The target was a protein of the polyketide cyclase/dehydrase and lipid transport family, or possibly one domain of it. Its binding site lay mainly across β-strands and their adjoining loops, where nonpolar side chains were flanked by charged ones.

Target sequence: MLKISFERKINADIEKSFDIITNFENFQKLFPEFYPSILIKSVRDESSLVAEHLKLHDSEFIIMSKHFFSRPHTHEMRVVGGDIKGSSINEIFSSEDGKTTLKVIAELDVKSSRFSKNNSYKDSLNKLYDKMISEIEKS

The starting design was a 77-residue minibinder that met this site with its first two helices: GEEGESPEERKYFRAQAPIFLEFFKQIIAQLAANPGLSDATFSSTAAIVLRFARRYLNREQAREIIRRLQKVRRARQ

A model of the two together, with the target as the first chain:
């Protein structure tokens, strides 16, 4: 299990930050290099079932994921089927002076026979969140 | 065994077949809409779709995915 953890400050309020980061309907359009395809199958107030074509660096995964929300503070994604089953990403949002602190904790069940590939997953995931934050901070 | 999949896990994934069928059709439509894709990218995406179609779809559904992929492949030639 590859563990990736990082923290980001977002120059936006917590509700805007949470709503953009959890708006999967736009991910294929906004971040196609990471999400070549995505299909939201169900939407509930506190959970969602999503099929994802996820690309991290040169690796591509087709997964079924369950997403759990406690708006505007937490979002958990669990891979329940397909590639990397058992992986998870937890996003924890907190408000500080009208701005957002986001903590990301990912556990990826990837087979890595090379240390450089582990760094590539870390770099790719960091880049994804940098692009999401850039999108949040627009206008 | 088969990537650690238990009978209960397989039953759960088969119950998701309508979702995967719709998702694979969407992926194939995106491949068709992008004829400038390299043959390598097309082939790797098709292989992933076929692997998952065999796992989650029944025989008729998997054959439909195969036919759709073949149609796109022929259109690229």
């Amino acid at each position: 299990m590859l563990k990736i953890s990082f923290e980001r400050k977002i120059n936006a309020d917590i509700e805007k930050s949470f709503d953009i980061i959890t708006n999967f309907e736009n991910f294929q359009k906004l971040f196609p290099e990471f999400y070549p395809s995505i299909l939201i199958k169900s939407v509930r107030d506190e959970s969602s079932l999503v099929a994802e074509h996820l690309k991290l660096h040169d690796s591509e995964f087709i997964i079924m994921s369950k997403h759990f929300f406690s708006r505007p503070h937490t979002h958990e994604m669990r891979v329940v089927g397909g590639d990397i089953k058992g992986s998870s990403i937890n996003e924890i949002f907190s408000s500080e002076d009208g701005k957002t602190t986001l903590k990301v904790i990912a556990e990826l069940d990837v087979k890595s026979s090379r240390f450089s590939k582990n760094n590539s997953y870390k770099d790719s995931l960091n880049k994804l969140y940098d692009k999401m934050i850039s999108e949040i901070e627009k206008s | 065994g088969e990537e650690g999949e238990s009978p209960e896990e397989r039953k759960y994934f088969r119950a998701q077949a309508p979702i995967f069928l719709e998702f694979f059709k969407q992926i194939i439509a995106q491949l068709a809409a992008n004829p400038g894709l390299s043959d390598a990218t097309f082939s790797s995406t098709a292989a992933i779709v076929l692997r998952f179609a065999r796992r989650y779809l029944n025989r008729e559904q998997a054959r439909e995915i195969i036919r759709r992929l073949q149609k796109v492949r022929r259109a690229r030639q």

Every structure and every verdict on binding came from computation, not measurement. Each mutant was compared with the baseline, the best design up to that point.

The first swap, F13W, enlarged an aromatic residue in the binder's first helix that rested on target Gly81. The mutant ranked about level with the baseline and was not kept. Trp13 reached target Met64 as well as Gly81, but the added contact brought no evident benefit.

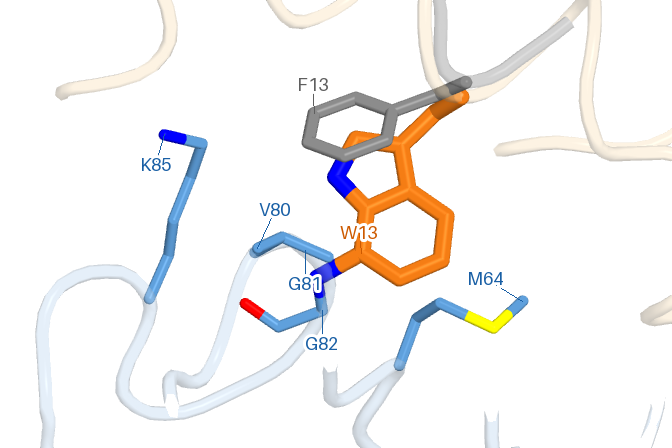
F13W, with the old side chain in gray, the new one in orange, and target residues including Met64 and Gly81 in blue. Dashes in these pictures mark polar contacts in a single prediction; the text follows the consensus of the predictions, so the two can differ.

Y12E replaced the neighbouring Tyr12, which only grazed target Leu49 and Val80. The modelled interaction became far stronger, and this mutant became the baseline. Glu12 formed a salt bridge with target Lys85, while new hydrogen bonds joined binder Gln16, Gln26 and Gln30 to the target's Val80 backbone, Ser37 and Gln28, respectively. A carboxylate probably suited the nearby lysine better than a loosely placed ring had.

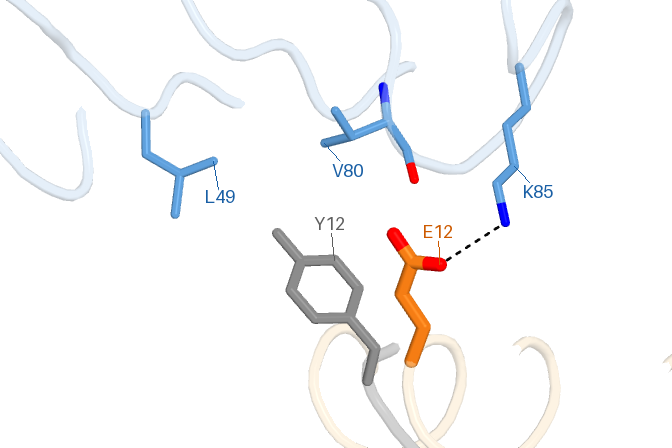
Y12E beside target Leu49, Val80 and Lys85.

In the second helix, R51L put leucine in place of an arginine that paired with target Asp83. The mutant ranked far lower and was dropped. It could not be placed reliably on the target, so its contacts were unknown, but the loss of the charge pair was a plausible cause.

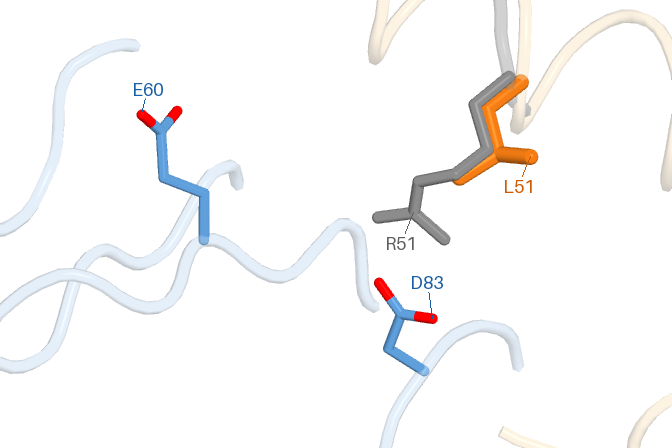
R51L laid onto the baseline pose, with target Glu60 and Asp83.

Binder Phe20, in the first helix, lay against target Ile62, Ile63 and Met64, and F20D turned it into a small acid. The modelled interaction weakened greatly, and the baseline stood. No trustworthy bound arrangement emerged. Aspartate would have covered less of this nonpolar patch, and burying its charge there would presumably have been costly.

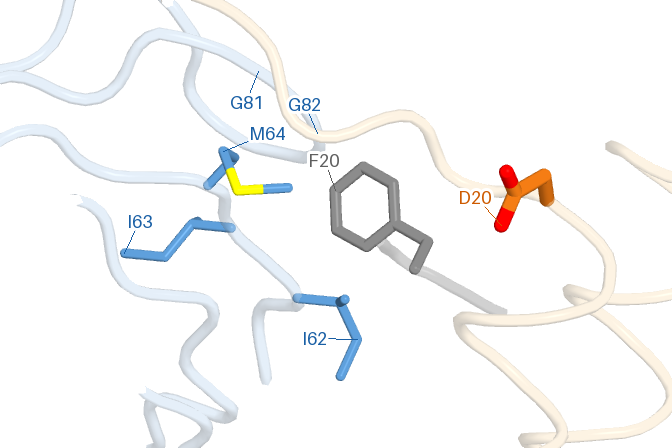
F20D superimposed on the baseline pose, near target Ile62, Ile63 and Met64.

I48V trimmed one carbon from a second-helix side chain that touched target Glu60 and Ile62. This mutant ranked higher, and the swap was carried forward with Y12E. Val48 kept the same partners, while binder Gln26 lost its hydrogen bond to target Ser37. These contacts did not explain the gain.

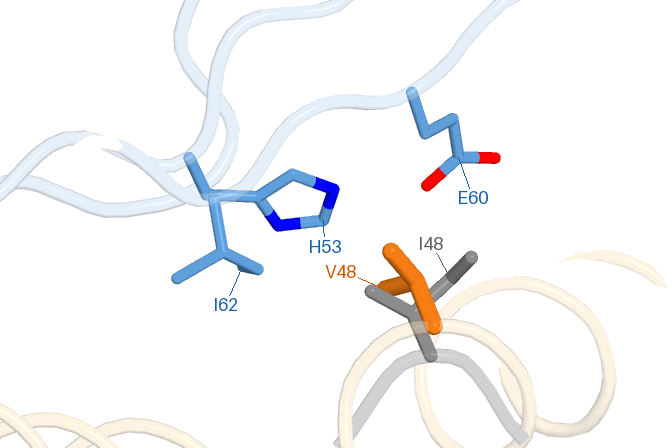
I48V with target His53, Glu60 and Ile62.

The swap I19N introduced an amide into the first helix, where isoleucine had leaned on target Lys41 and Met64. The mutant fell far below the baseline and was set aside. Its position on the target was uncertain. Asparagine was probably too polar to stand in for a hydrocarbon against methionine and the aliphatic stem of lysine.

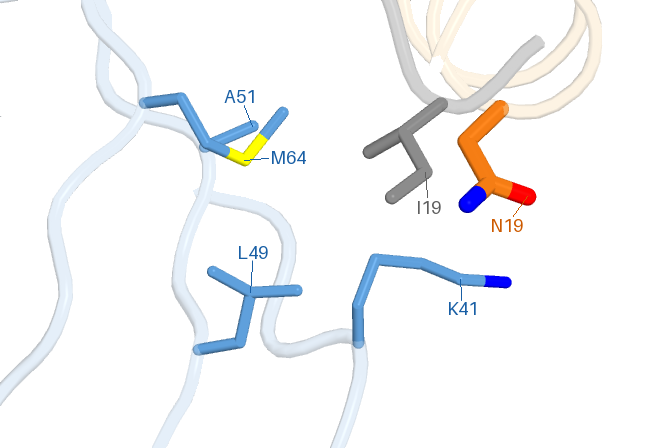
I19N overlaid on the baseline pose, with target Lys41, Leu49, Ala51 and Met64.

E22Y changed a first-helix glutamate that touched target Leu39 and Lys41 and made a salt bridge with the latter. The modelled interaction was much weaker, so Glu22 stayed. Tyr22 retained only Leu39. Elsewhere, binder Arg51 gained a hydrogen bond to the backbone of target Glu60, and binder Phe23 lost touch with target Ile62. The likeliest cost was that a neutral ring could not complement the lysine's charge.

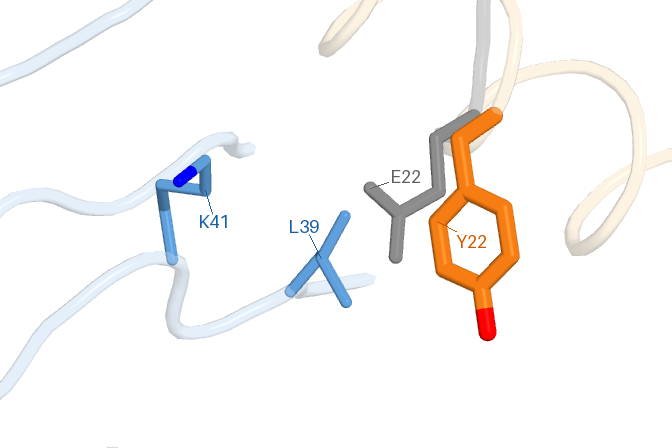
E22Y next to target Leu39 and Lys41.

E5L altered a loop residue near the binder's N-terminus that had no lasting contact with the target. The ranking was essentially unchanged, and the swap was not adopted. Leu5 found no steady partner either, which probably accounted for the indifference, although binder Gln26 and Arg51 gained hydrogen bonds to the target's Ser37 and Glu60 backbone, respectively.

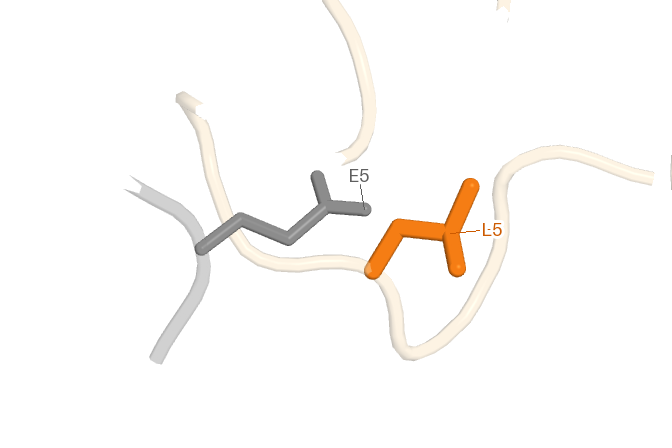
E5L, with the old binder laid onto the new pose and no target residue near enough to draw.

F52A removed a second-helix ring that sat against target Ile62, Gly82 and Asp83. The modelled interaction grew stronger, and the baseline now carried Y12E/I48V/F52A. Ala52 touched only Ile62, which binder Phe23 no longer reached. However, binder Phe20 now met target Gly82, and binder Tyr56 hydrogen-bonded to both the backbone and the side chain of target Asp83. Removing bulk may have let these neighbours settle against the target loop.

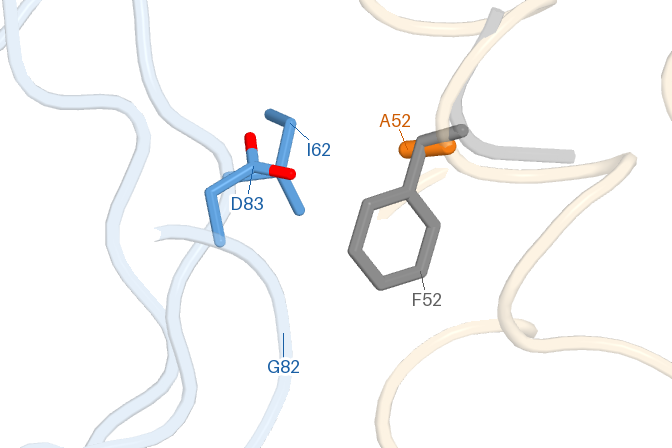
F52A with target Ile62, Gly82 and Asp83.

Phe23, in the binder's first helix, spanned two stretches of target strand, Ser37 to Leu39 and Ala51 to His53. F23L made it smaller and aliphatic. The mutant ranked far lower and was discarded. Leu23 reached only Ser37, Ala51 and Glu52, and binder Gln16 and Tyr56 lost hydrogen bonds to the target backbone. New contacts, including a salt bridge from binder Glu9 to target Lys85, did not compensate. Leucine apparently lacked the breadth this surface required.

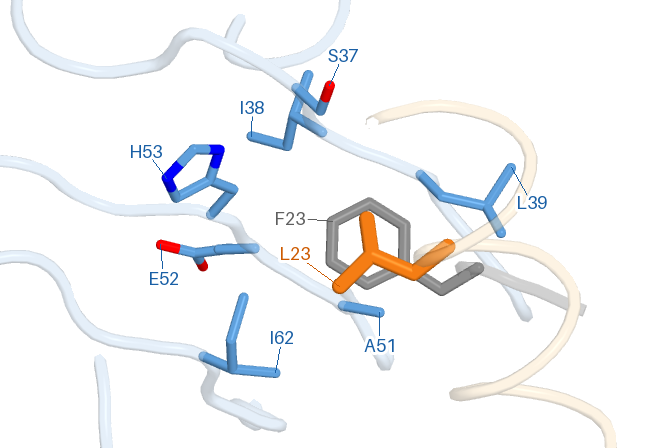
F23L among target Ser37 to Leu39, Ala51 to His53, and Ile62.

One helical turn further on, I27E placed an acid where isoleucine had touched target Ser37. The modelled interaction held about steady, leaving the baseline as it was. Glu27 kept that contact and both touched and hydrogen-bonded to target His53, while binder Phe23 regained target Ile62. With such polar partners, the position seemed able to accept either kind of side chain.

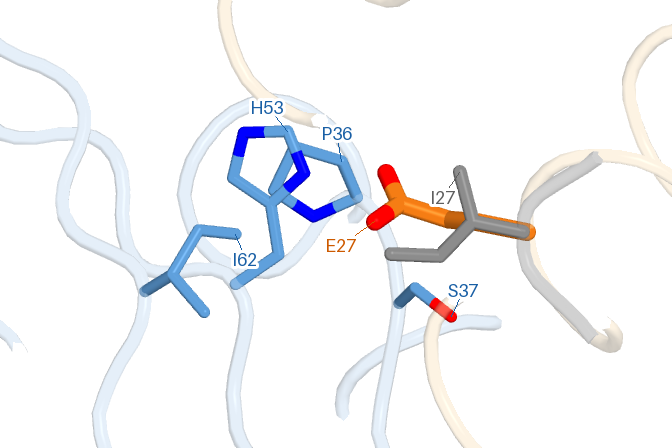
I27E near target Pro36, Ser37, His53 and Ile62.

F23T exchanged the ring that covered target Ser37 to Leu39 and Ala51 to His53 for a short, branched alcohol. A much weaker modelled interaction followed, and the swap was rejected. Thr23 touched target Ala51 and hydrogen-bonded to target Lys41, which also bonded to binder Gln26. Binder Gln16, Ile19 and Phe20 all lost some packing. The new hydrogen bonds were apparently a poor trade for the ring's broad coverage.

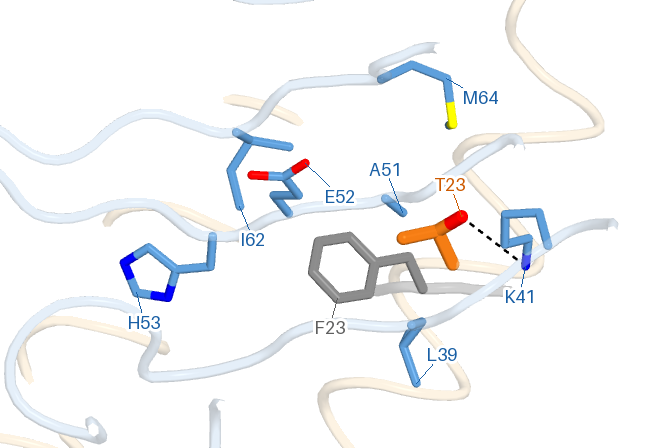
F23T with target residues including Leu39, Lys41, Ala51 and His53.

F24W enlarged the adjacent first-helix phenylalanine, which rested on target Ile62. This mutant ranked far below the baseline and went no further. Trp24 still touched Ile62, and binder Phe23 now did too, so the contacts offered no explanation. The larger indole may simply have been hard to accommodate.

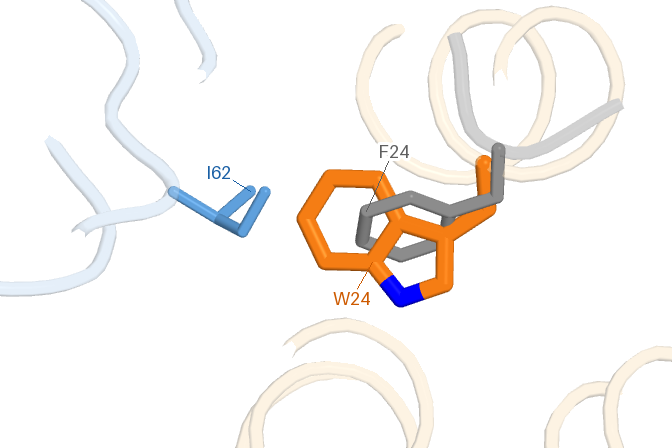
F24W against target Ile62.

With F20V, a small hydrophobic residue replaced the binder ring that by now covered target Ile62, Ile63, Met64 and Gly82. The modelled interaction got weaker, and Phe20 was retained. Val20 touched only Met64, and binder Gln16 lost its hydrogen bond to the target's Val80 backbone, though binder Phe23 and Thr45 gained packing. Taken with the larger drop for aspartate, this suggested that both size and nonpolar character mattered here.

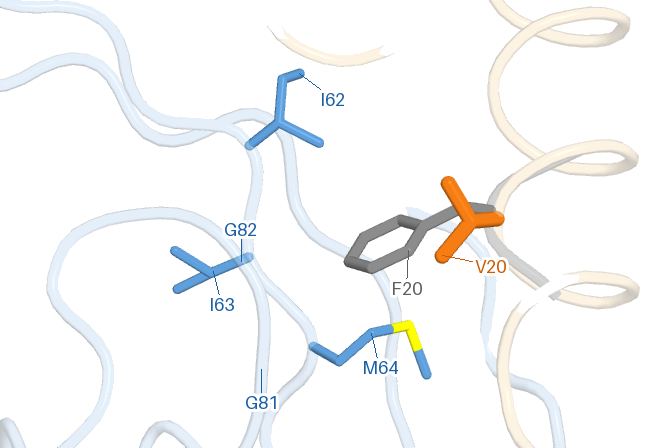
F20V beside target Ile62 to Met64, Gly81 and Gly82.

Y56L replaced a second-helix tyrosine that lay on target Gly82 and hydrogen-bonded to the backbone of Gly82 and Asp83, as well as to the Asp83 side chain. The ranking hardly moved, and the baseline was kept. Leu56 preserved only the packing against Gly82, but binder Arg55 gained a hydrogen bond to that residue's backbone, perhaps offsetting the loss.

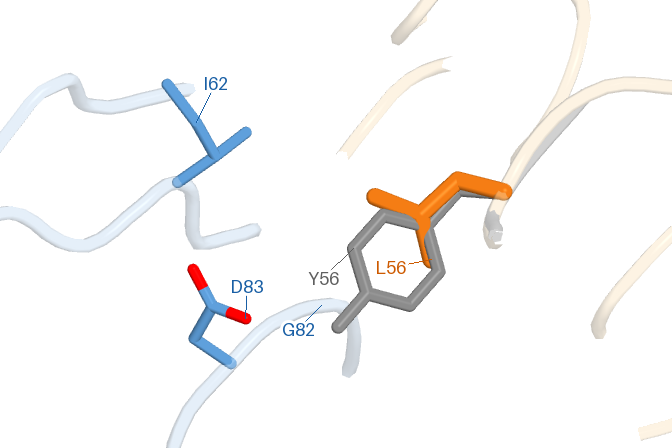
Y56L with target Ile62, Gly82 and Asp83.

F23N substituted a small amide for the binder ring lying across target Ser37 to Leu39 and Ala51 to His53. The mutant ranked far lower and was not taken up. The prediction gave no dependable picture of its complex. As with leucine and threonine, the likely problem was the loss of a wide, flat surface against the strands.

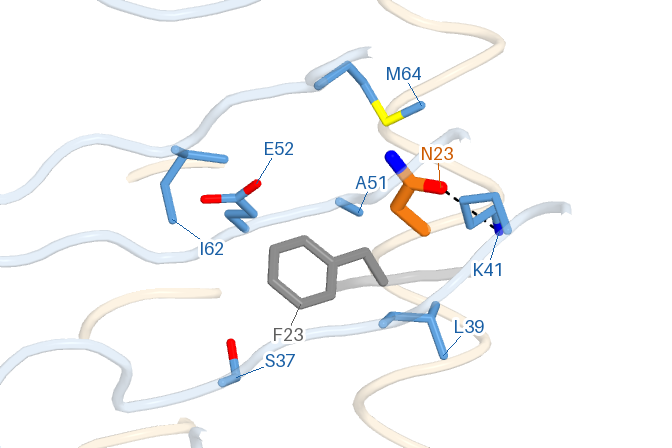
F23N placed on the baseline pose, with target residues including Ser37, Leu39, Ala51 and Glu52.

The best design overall was Y12E/I48V/F52A, which ranked far higher than the start and had a confidently predicted interface.

Its sequence was: GEEGESPEERKEFRAQAPIFLEFFKQIIAQLAANPGLSDATFSSTAAVVLRAARRYLNREQAREIIRRLQKVRRARQ

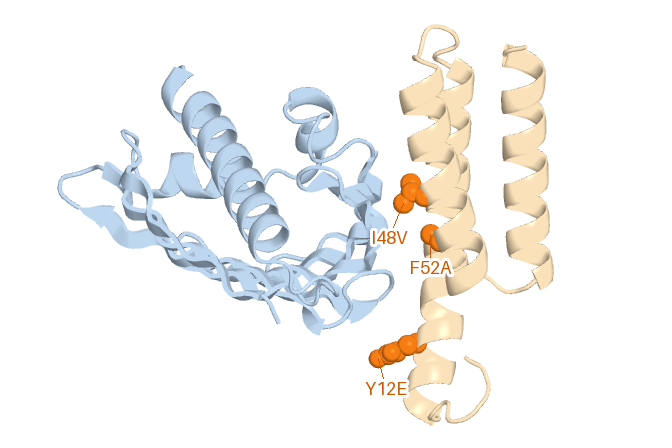
The whole final complex, with the target in pale blue, the binder in pale orange, and the side chains that differ from the start as orange spheres.

The predictions favored a nonpolar core on the binder's first helix. Phe23 spread across the target strands around Leu39 and Ala51, Phe20 covered target Ile62 to Met64, Ile19 met target Lys41 and Met64, and Phe24 rested on target Ile62. Around that core they favored complementary charges, with binder Glu12 facing target Lys85, binder Glu22 facing target Lys41, and binder Arg51 facing target Asp83. On the second helix, the smaller Val48 and Ala52 were preferred beside target Ile62, while binder positions 5, 13, 27 and 56 each tolerated the one alternative tried. The changes to avoid, by these predictions, were shrinking Phe20 or Phe23, making positions 19, 20 or 23 polar, enlarging Phe24 to tryptophan, and giving up the salt bridges of Glu22 or Arg51.